User: The target is acylphosphatase from Eubacteriales, and the binder is a nanobody.
Target sequence: MPRYRMVVHGRVQGVGFRWTCLQNAKKNGLTGWVRNRADGAVELEAQGPDEAVAAFSAGIRRGNGYSFIDHIEMRSVAEKPSESAFHVLY
Starting nanobody, numbered sequentially along the chain: QVQLVESGGGLVQAGGSLRLSCAASGFSISSYFMYWYRQAPGKEREWVAAISESGGFKEYADSVKGRFTISRDNAKNTVYLQMNSLKPEDTAVYYCYVLIDGSYWGQGTQVTVSA

Structure prediction before any mutation:
């Protein structure tokens, strides 16, 4: 199962963006987590089929009307086979 | 020295095709996601496509999905953008991008699509 680390830069904290990530992950059947970074970015891991991850990424890029994405950094990471949900971490 | 050099741009009629290349040196692209961006005159730079280290994951901006294909040849240390069904609104300078220890951009290649 593919898994990716994503770091989302822009106006993405304090604007409901982590909730948007959670809703998009649920919609696409992804597992993983999302959290705020100290530098103002939001970082996440998303696990699922590549087409589902692409749909998730498209959904968070469309946003919620309050967030603004400048760019997204991505890299592949090791699968977590027993993961069953997508969580907001603090 | 990390360097990205784009080529393959030019003038093409609407409906036509072009293939862009991004030759990388100073690092191995096999370890990194690689990206294409573009910037039209008077507009902000916009993301176009991304490809994973192995090429197994590809993602496209909605405006180019179904018409553009990103690919890579890690043995040649080169990334490609196949652009089909070109439209005048695809006219822009196209940039290759990678994030390593910082952001690295190529100098860009001009694509002009005439009606």
């Amino acid at each position: 199962m593919p898994r990716y680390r994503m770091v989302v830069h822009g106006r993405v904290q304090g604007v409901g963006f982590r909730w948007t990530c959670l809703q998009n992950a649920k919609k696409n059947g992804l597992t993983g987590w999302v959290r705020n970074r100290a530098d103002g970015a939001v970082e996440l891991e998303a696990q699922g089929p590549d087409e589902a991850v692409a749909a998730f990424s498209a959904g968070i890029r469309r946003g919620n009307g309050y967030s603004f994405i400048d760019h997204i950094e991505m890299r592949s990471v090791a699968e977590k086979p027993s993961e069953s949900a997508f969580h907001v971490l603090y | 020295q990390v360097q990205l050099v784009e080529s393959g741009g030019g003038l093409v009629q609407a409906g036509g095709s072009l293939r862009l290349s991004c030759a990388a040196s100073g690092f191995s692209i096999s370890s990194y996601f690689m990206y294409w961006y573009r910037q039209a005159p008077g507009k902000e730079r916009e993301w176009v496509a991304a490809i994973s280290e192995s090429g197994g994951f590809k993602e496209y901006a909605d405006s180019v999905k179904g018409r553009f294909t990103i690919s890579r040849d890690n043995a040649k240390n080169t990334v490609y953008l196949q652009m089909n069904s070109l439209k005048p609104e695809d006219t822009a300078v196209y940039y290759c991008y990678v994030l390593i220890d910082g952001s690295y951009w190529g100098q860009g290649t001009q694509v002009t699509v005439s009606a």
Structures and outcomes here are all computed; no experiment stands behind any statement about binding. First statement: Glu59→Lys, in CDR2, would impair recognition of the target. True?

Model: True, recognition is predicted to be impaired, and by a large margin. In the starting design, Glu59 hydrogen-bonds to the target's Ser57 and forms a salt bridge with its Arg61. With Lys59 the model no longer settles on a reliable placement. The likely reason is charge: lysine would face arginine, positive against positive. The running best keeps Glu59.

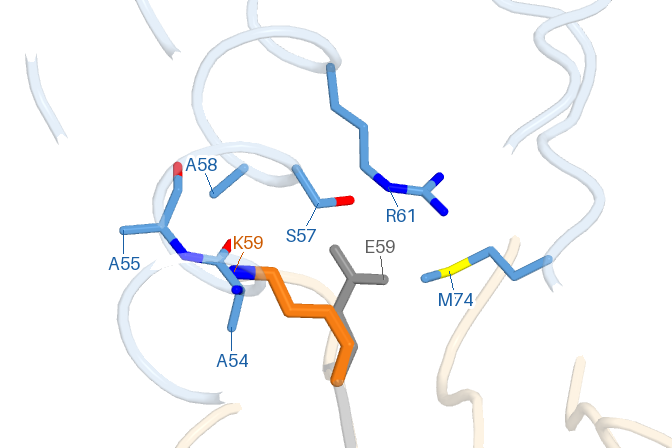
Glu59→Lys laid onto the earlier design's pose, with the old side chain gray, the new one orange and target residues including Ser57, Arg61 and Met74 blue. Each close-up shows one of several predicted models, with close polar atoms joined by dashes; the description keeps to bonds found in a majority of the models.

User: Phe57 is also in CDR2. Does Phe57→Lys make the binder–target association less stable?

Model: Yes, the association is predicted to become much less stable. Phe57 sits against the target's Tyr4, Asp50, Val53, Ala54 and Met74, a largely nonpolar patch. The lysine variant gives no dependable pose. Asp50 might have welcomed a positive charge, but the cost of placing one among the nonpolar neighbors probably outweighs that. Phe57 stays.

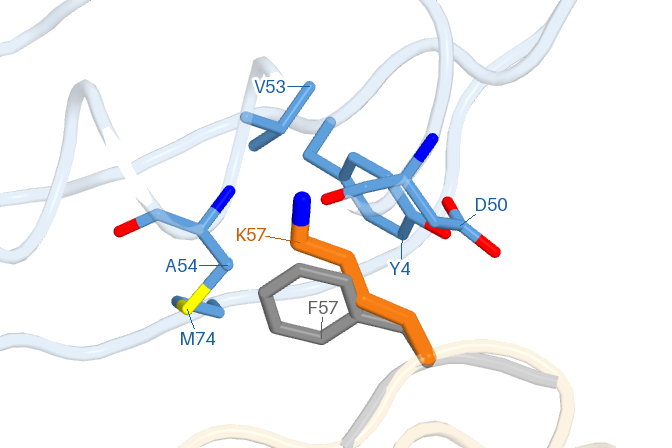
Phe57→Lys laid onto the earlier design's pose, with the target's Tyr4, Asp50, Val53, Ala54 and Met74.

User: Next door, does Gly56→Tyr impair binding of this binder to the target?

Model: Yes, binding is predicted to be badly impaired. Gly56 makes only marginal contact with the target's Asp50, so there is little interaction to lose. Yet with Tyr56 the predicted complex becomes unreliable. The contacts don't explain this; the sheer bulk added where there was no side chain is a plausible cause. Gly56 remains.

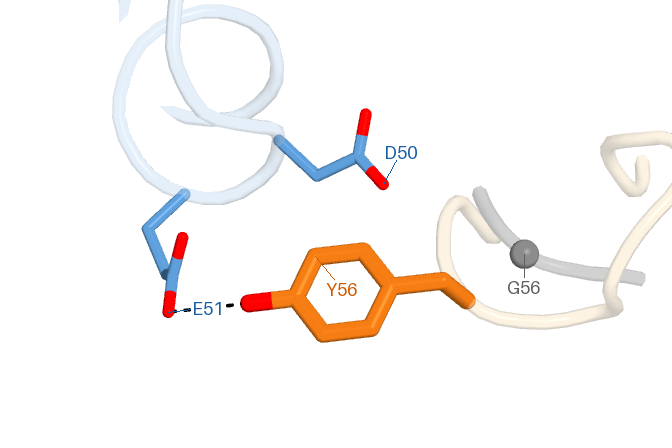
Gly56→Tyr beside the target's Asp50 and Glu51.

User: Moving to CDR3, is the Leu99→Tyr variant worse at binding the target than the running best?

Model: No, it is predicted to be better. Leu99 rests against the target's Glu73, and Tyr99 does the same. Tyrosine's polar hydroxyl may simply suit a charged neighbor better than leucine's purely greasy side chain. Elsewhere, the binder's Glu44 gains a contact with the target's Phe68, which may also contribute. Tyr99 is carried forward.

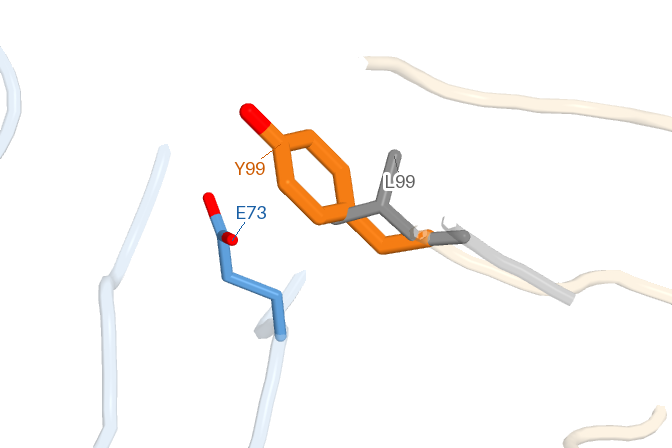
Leu99→Tyr beside the target's Glu73.

User: Two positions earlier in CDR3, choose one label for Tyr97→Asn: beneficial, detrimental, or neutral.

Model: Neutral, by prediction. Tyr97 leans on the target's His71, while Asn97 has no lasting contact with the target. Losing that contact costs nothing noticeable, which suggests it contributes little. The edit isn't adopted, so Tyr97 stays in the running best.

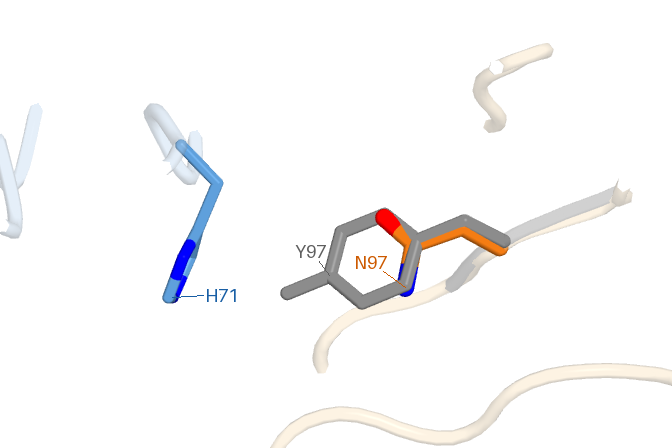
Tyr97→Asn beside the target's His71.

User: Back to CDR2. Can I order Phe57→Leu without worrying about losing binding?

Model: Yes, on the predictions binding should improve. Leu57 still touches the target's Tyr4, Asp50, Val53 and Ala54, though no longer Met74. The binder's Glu59 now contacts both Ala54 and Met74. A smaller nonpolar side chain seems to keep what matters in this patch while letting its neighbor come into play. Leu57 joins Tyr99 in the running best.

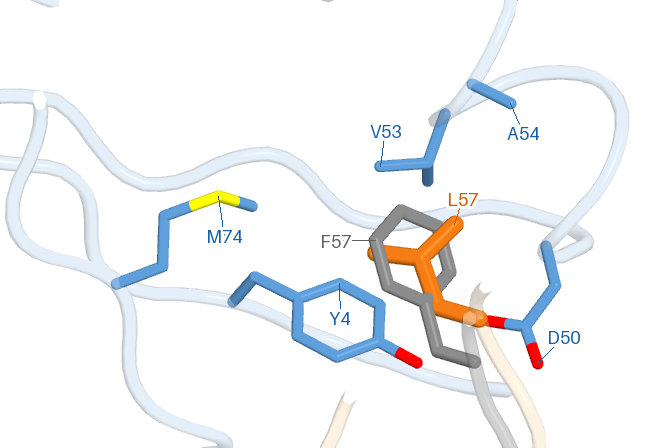
Phe57→Leu with the target's Tyr4, Asp50, Val53, Ala54 and Met74.

User: Statement: Tyr35→Trp, in CDR1, would impair recognition of the target. True?

Model: True, recognition is predicted to be impaired, plainly though not drastically. Tyr35 hydrogen-bonds to the target's backbone at Ile72 and Met74. Trp35 keeps contact with Met74 but makes neither hydrogen bond, and the binder's Glu59 loses its contact with Met74. The missing hydrogen bonds are the likeliest reason. Tyr35 stays.

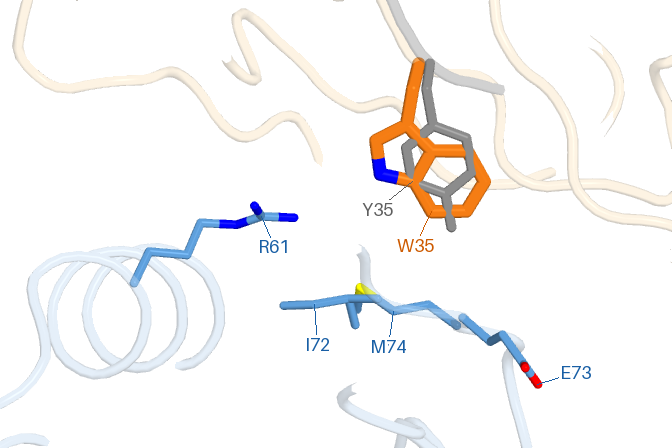
Tyr35→Trp with the target's Arg61, Ile72, Glu73 and Met74.

User: Does Leu57→Trp make the binder–target association less stable?

Model: Yes, much less stable, according to the predictions. Leucine's contacts with the target's Tyr4, Asp50, Val53 and Ala54 give way to a complex the model can't place with confidence. Tryptophan is nonpolar enough for this patch, so size is the likelier problem: phenylalanine was tolerated here, leucine did better, and something larger than either fails. Leu57 is kept.

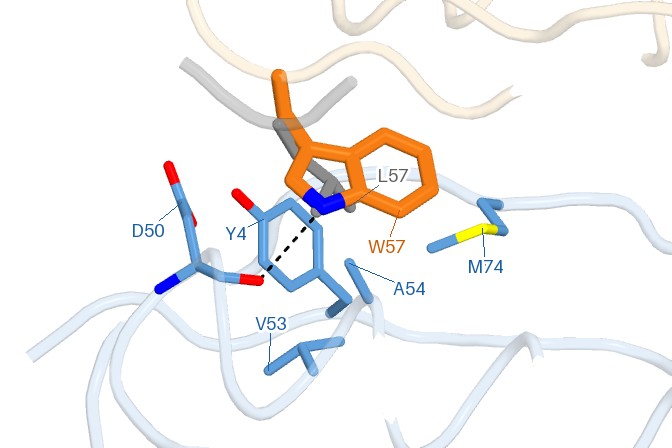
Leu57→Trp with the target's Tyr4, Asp50, Val53, Ala54 and Met74.

User: Does Glu53→Asp, also in CDR2, impair binding of this binder to the target?

Model: Yes, a severe loss is predicted. Glu53 hydrogen-bonds to the target's Ser76 twice over, to its backbone and to its side chain. Asp53 keeps only a hydrogen bond to Ser76 that doesn't involve the backbone. The charge is unchanged, so the shorter side chain is the probable culprit. Glu53 remains.

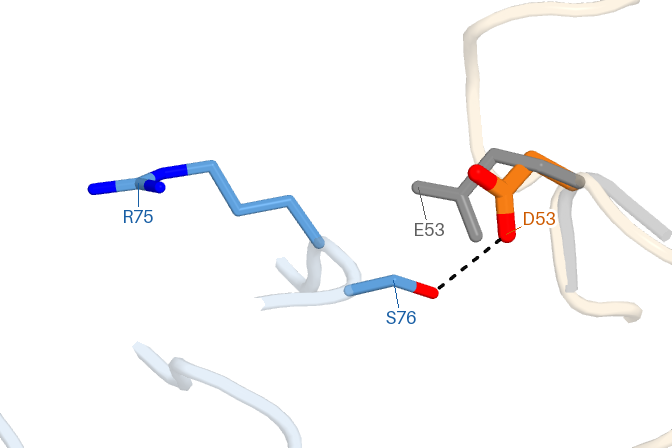
Glu53→Asp beside the target's Arg75 and Ser76.

User: Is the Leu57→Gln variant worse at binding the target than the running best?

Model: Yes, it is predicted to be far worse. The leucine's contacts are the ones already described, and with Gln57 no trustworthy arrangement emerges. Glutamine isn't much larger than leucine, so polarity is the natural suspect: an uncharged polar group appears to suit this patch no better than lysine did. Leu57 stays.

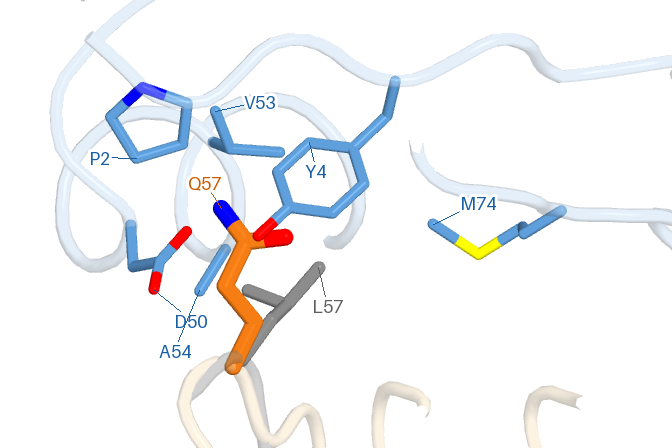
Leu57→Gln laid onto the earlier design's pose, with target residues including Tyr4, Asp50, Val53, Ala54 and Met74.

User: For Tyr99→Asp in CDR3, choose one label: beneficial, detrimental, or neutral.

Model: Detrimental, by prediction, though not among the most severe losses. Asp99 still touches the target's Glu73, but now brings one negative charge up to another. The binder's Tyr35 also loses its hydrogen bond to the backbone of the target's Ile72. Repulsion from Glu73 is the simplest explanation. Tyr99 is retained.

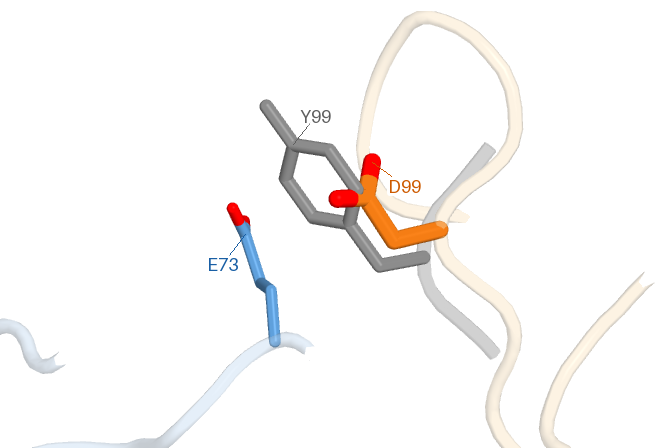
Tyr99→Asp beside the target's Glu73.

User: In CDR1, can I order Phe33→Leu without worrying about losing binding?

Model: No, binding likely drops sharply, on the predictions. Phe33 packs against the target's Tyr4, Met74 and Arg75; Leu33 leaves the model without a convincing pose. Leucine is still nonpolar, so what seems to be missing is the size or flat aromatic ring of phenylalanine. Phe33 stays.

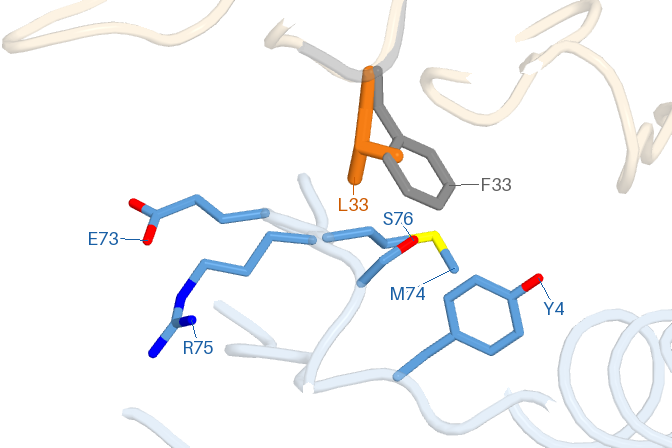
Phe33→Leu laid onto the earlier design's pose, with target residues including Tyr4, Met74 and Arg75.

User: Statement: Phe33→Lys would impair recognition of the target. True?

Model: True, a large impairment is predicted. The same contacts with Tyr4, Met74 and Arg75 are at stake, and again the placement can't be relied on. Lysine lacks the aromatic ring and also brings a positive charge close to the target's Arg75, which probably makes matters worse. The running best still has Phe33.

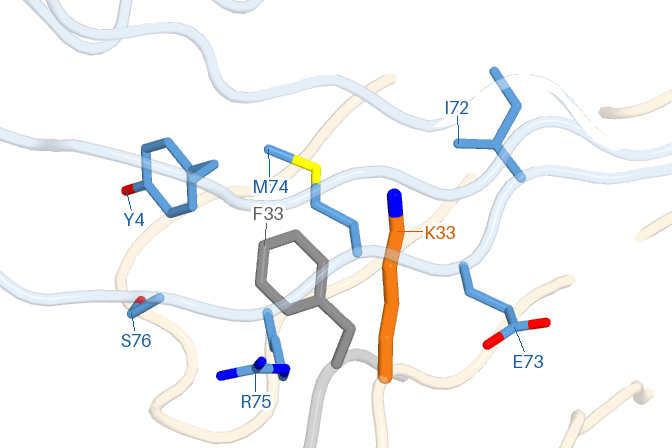
Phe33→Lys with target residues including Tyr4, Met74 and Arg75.

User: Does Tyr35→Arg make the binder–target association less stable?

Model: Yes, the predicted association is much less stable. Arg35 keeps the hydrogen bond to the target's backbone at Ile72 but loses the one at Met74. The binder's Glu59 gains a salt bridge with the target's Arg61, which evidently doesn't compensate. The lost hydrogen bond may matter, but the contacts alone don't account for so large a drop. Tyr35 stays.

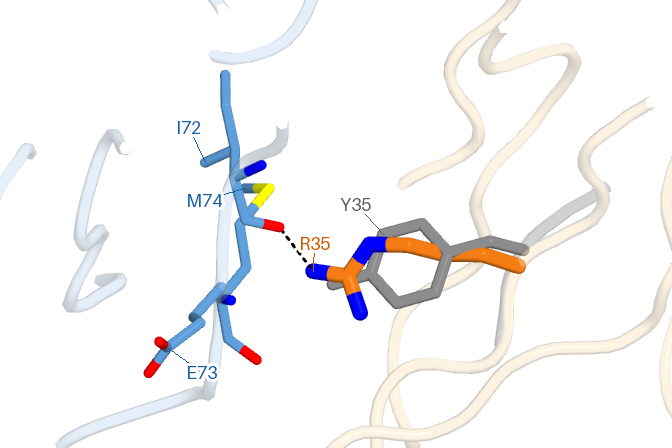
Tyr35→Arg with the target's Ile72, Glu73 and Met74.

User: Does Glu53→Tyr impair binding of this binder to the target?

Model: Yes, it is predicted to impair binding severely. Glu53's hydrogen bonds to the target's Ser76 are no longer seen, as the model finds no pose worth trusting. Tyrosine is bulkier and lacks the carboxylate, and either difference could be to blame. Glu53 is kept.

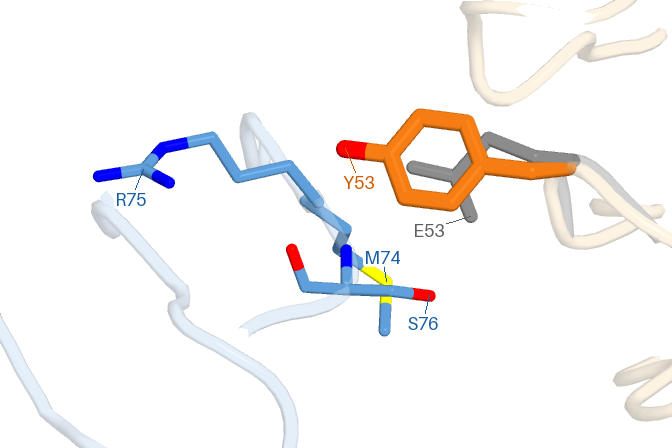
Glu53→Tyr laid onto the earlier design's pose, with the target's Met74, Arg75 and Ser76.

User: Is the Phe33→Arg variant worse at binding the target than the running best?

Model: Yes, far worse, by prediction. Phenylalanine's packing on Tyr4, Met74 and Arg75 is replaced by an uncertain placement. As with lysine, the ring is gone and a positive charge would sit near the target's own Arg75, a likely source of repulsion. Phe33 remains.

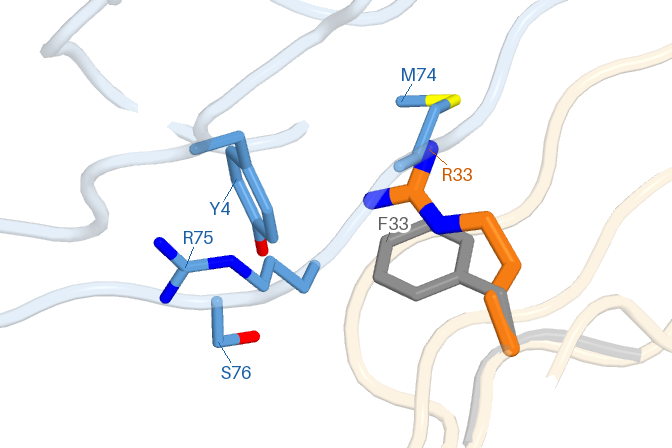
Phe33→Arg laid onto the earlier design's pose, with the target's Tyr4, Met74, Arg75 and Ser76.

User: Returning to CDR3, choose one label for Tyr97→Lys: beneficial, detrimental, or neutral.

Model: Beneficial, by prediction. In the running best, Tyr97 only grazes the target's His71. Lys97 instead forms a salt bridge with the target's Glu73, and this pairing of opposite charges is the probable source of the gain. Other contacts shift too: the binder's Glu59 gains a salt bridge with Arg61 but loses contact with Ala54, and Tyr35 loses its hydrogen bond at Ile72. Lys97 is carried forward.

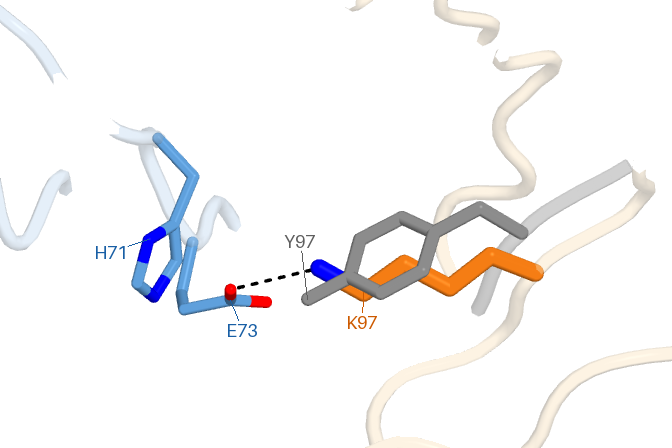
Tyr97→Lys with the target's His71 and Glu73.

User: Which design finishes best, and what does this target want from a binder?

Model: The overall best combines Leu57, Lys97 and Tyr99, and is predicted to bind far better than the starting design.
Final nanobody: QVQLVESGGGLVQAGGSLRLSCAASGFSISSYFMYWYRQAPGKEREWVAAISESGGLKEYADSVKGRFTISRDNAKNTVYLQMNSLKPEDTAVYYCKVYIDGSYWGQGTQVTVSA

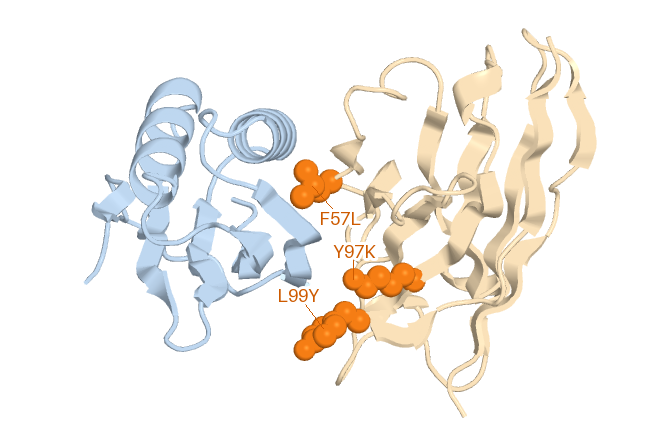
The whole final complex, with the target pale blue, the binder pale orange and the side chains that differ from the start shown as orange spheres.

The predictions favor a nonpolar side chain of moderate size at position 57, against the target's Tyr4, Asp50, Val53 and Ala54: leucine over phenylalanine, with tryptophan, glutamine and lysine all to be avoided. Position 33 wants phenylalanine, since leucine, lysine and arginine all fail there. Position 35 favors tyrosine, which hydrogen-bonds to the backbone at Met74; neither tryptophan nor arginine keeps that bond.

Charge needs matching. Glu59 suits Arg61, where lysine fails. Glu53 suits Ser76, and neither the shorter aspartate nor tyrosine replaces it. Around the target's Glu73, lysine at 97 and tyrosine at 99 are favored, while aspartate at 99 is not. Position 97 is otherwise forgiving, as asparagine matched tyrosine there. Gly56 is best left small, judging from the one edit tried.

Some points stay open. Trp47 packs on Arg61 and Asp62 forms a salt bridge with Arg62, but neither was varied, so their importance is untested even in the model. The binder's Lys65 also sits near Arg62, like charge beside like, a blemish that remains in the final design.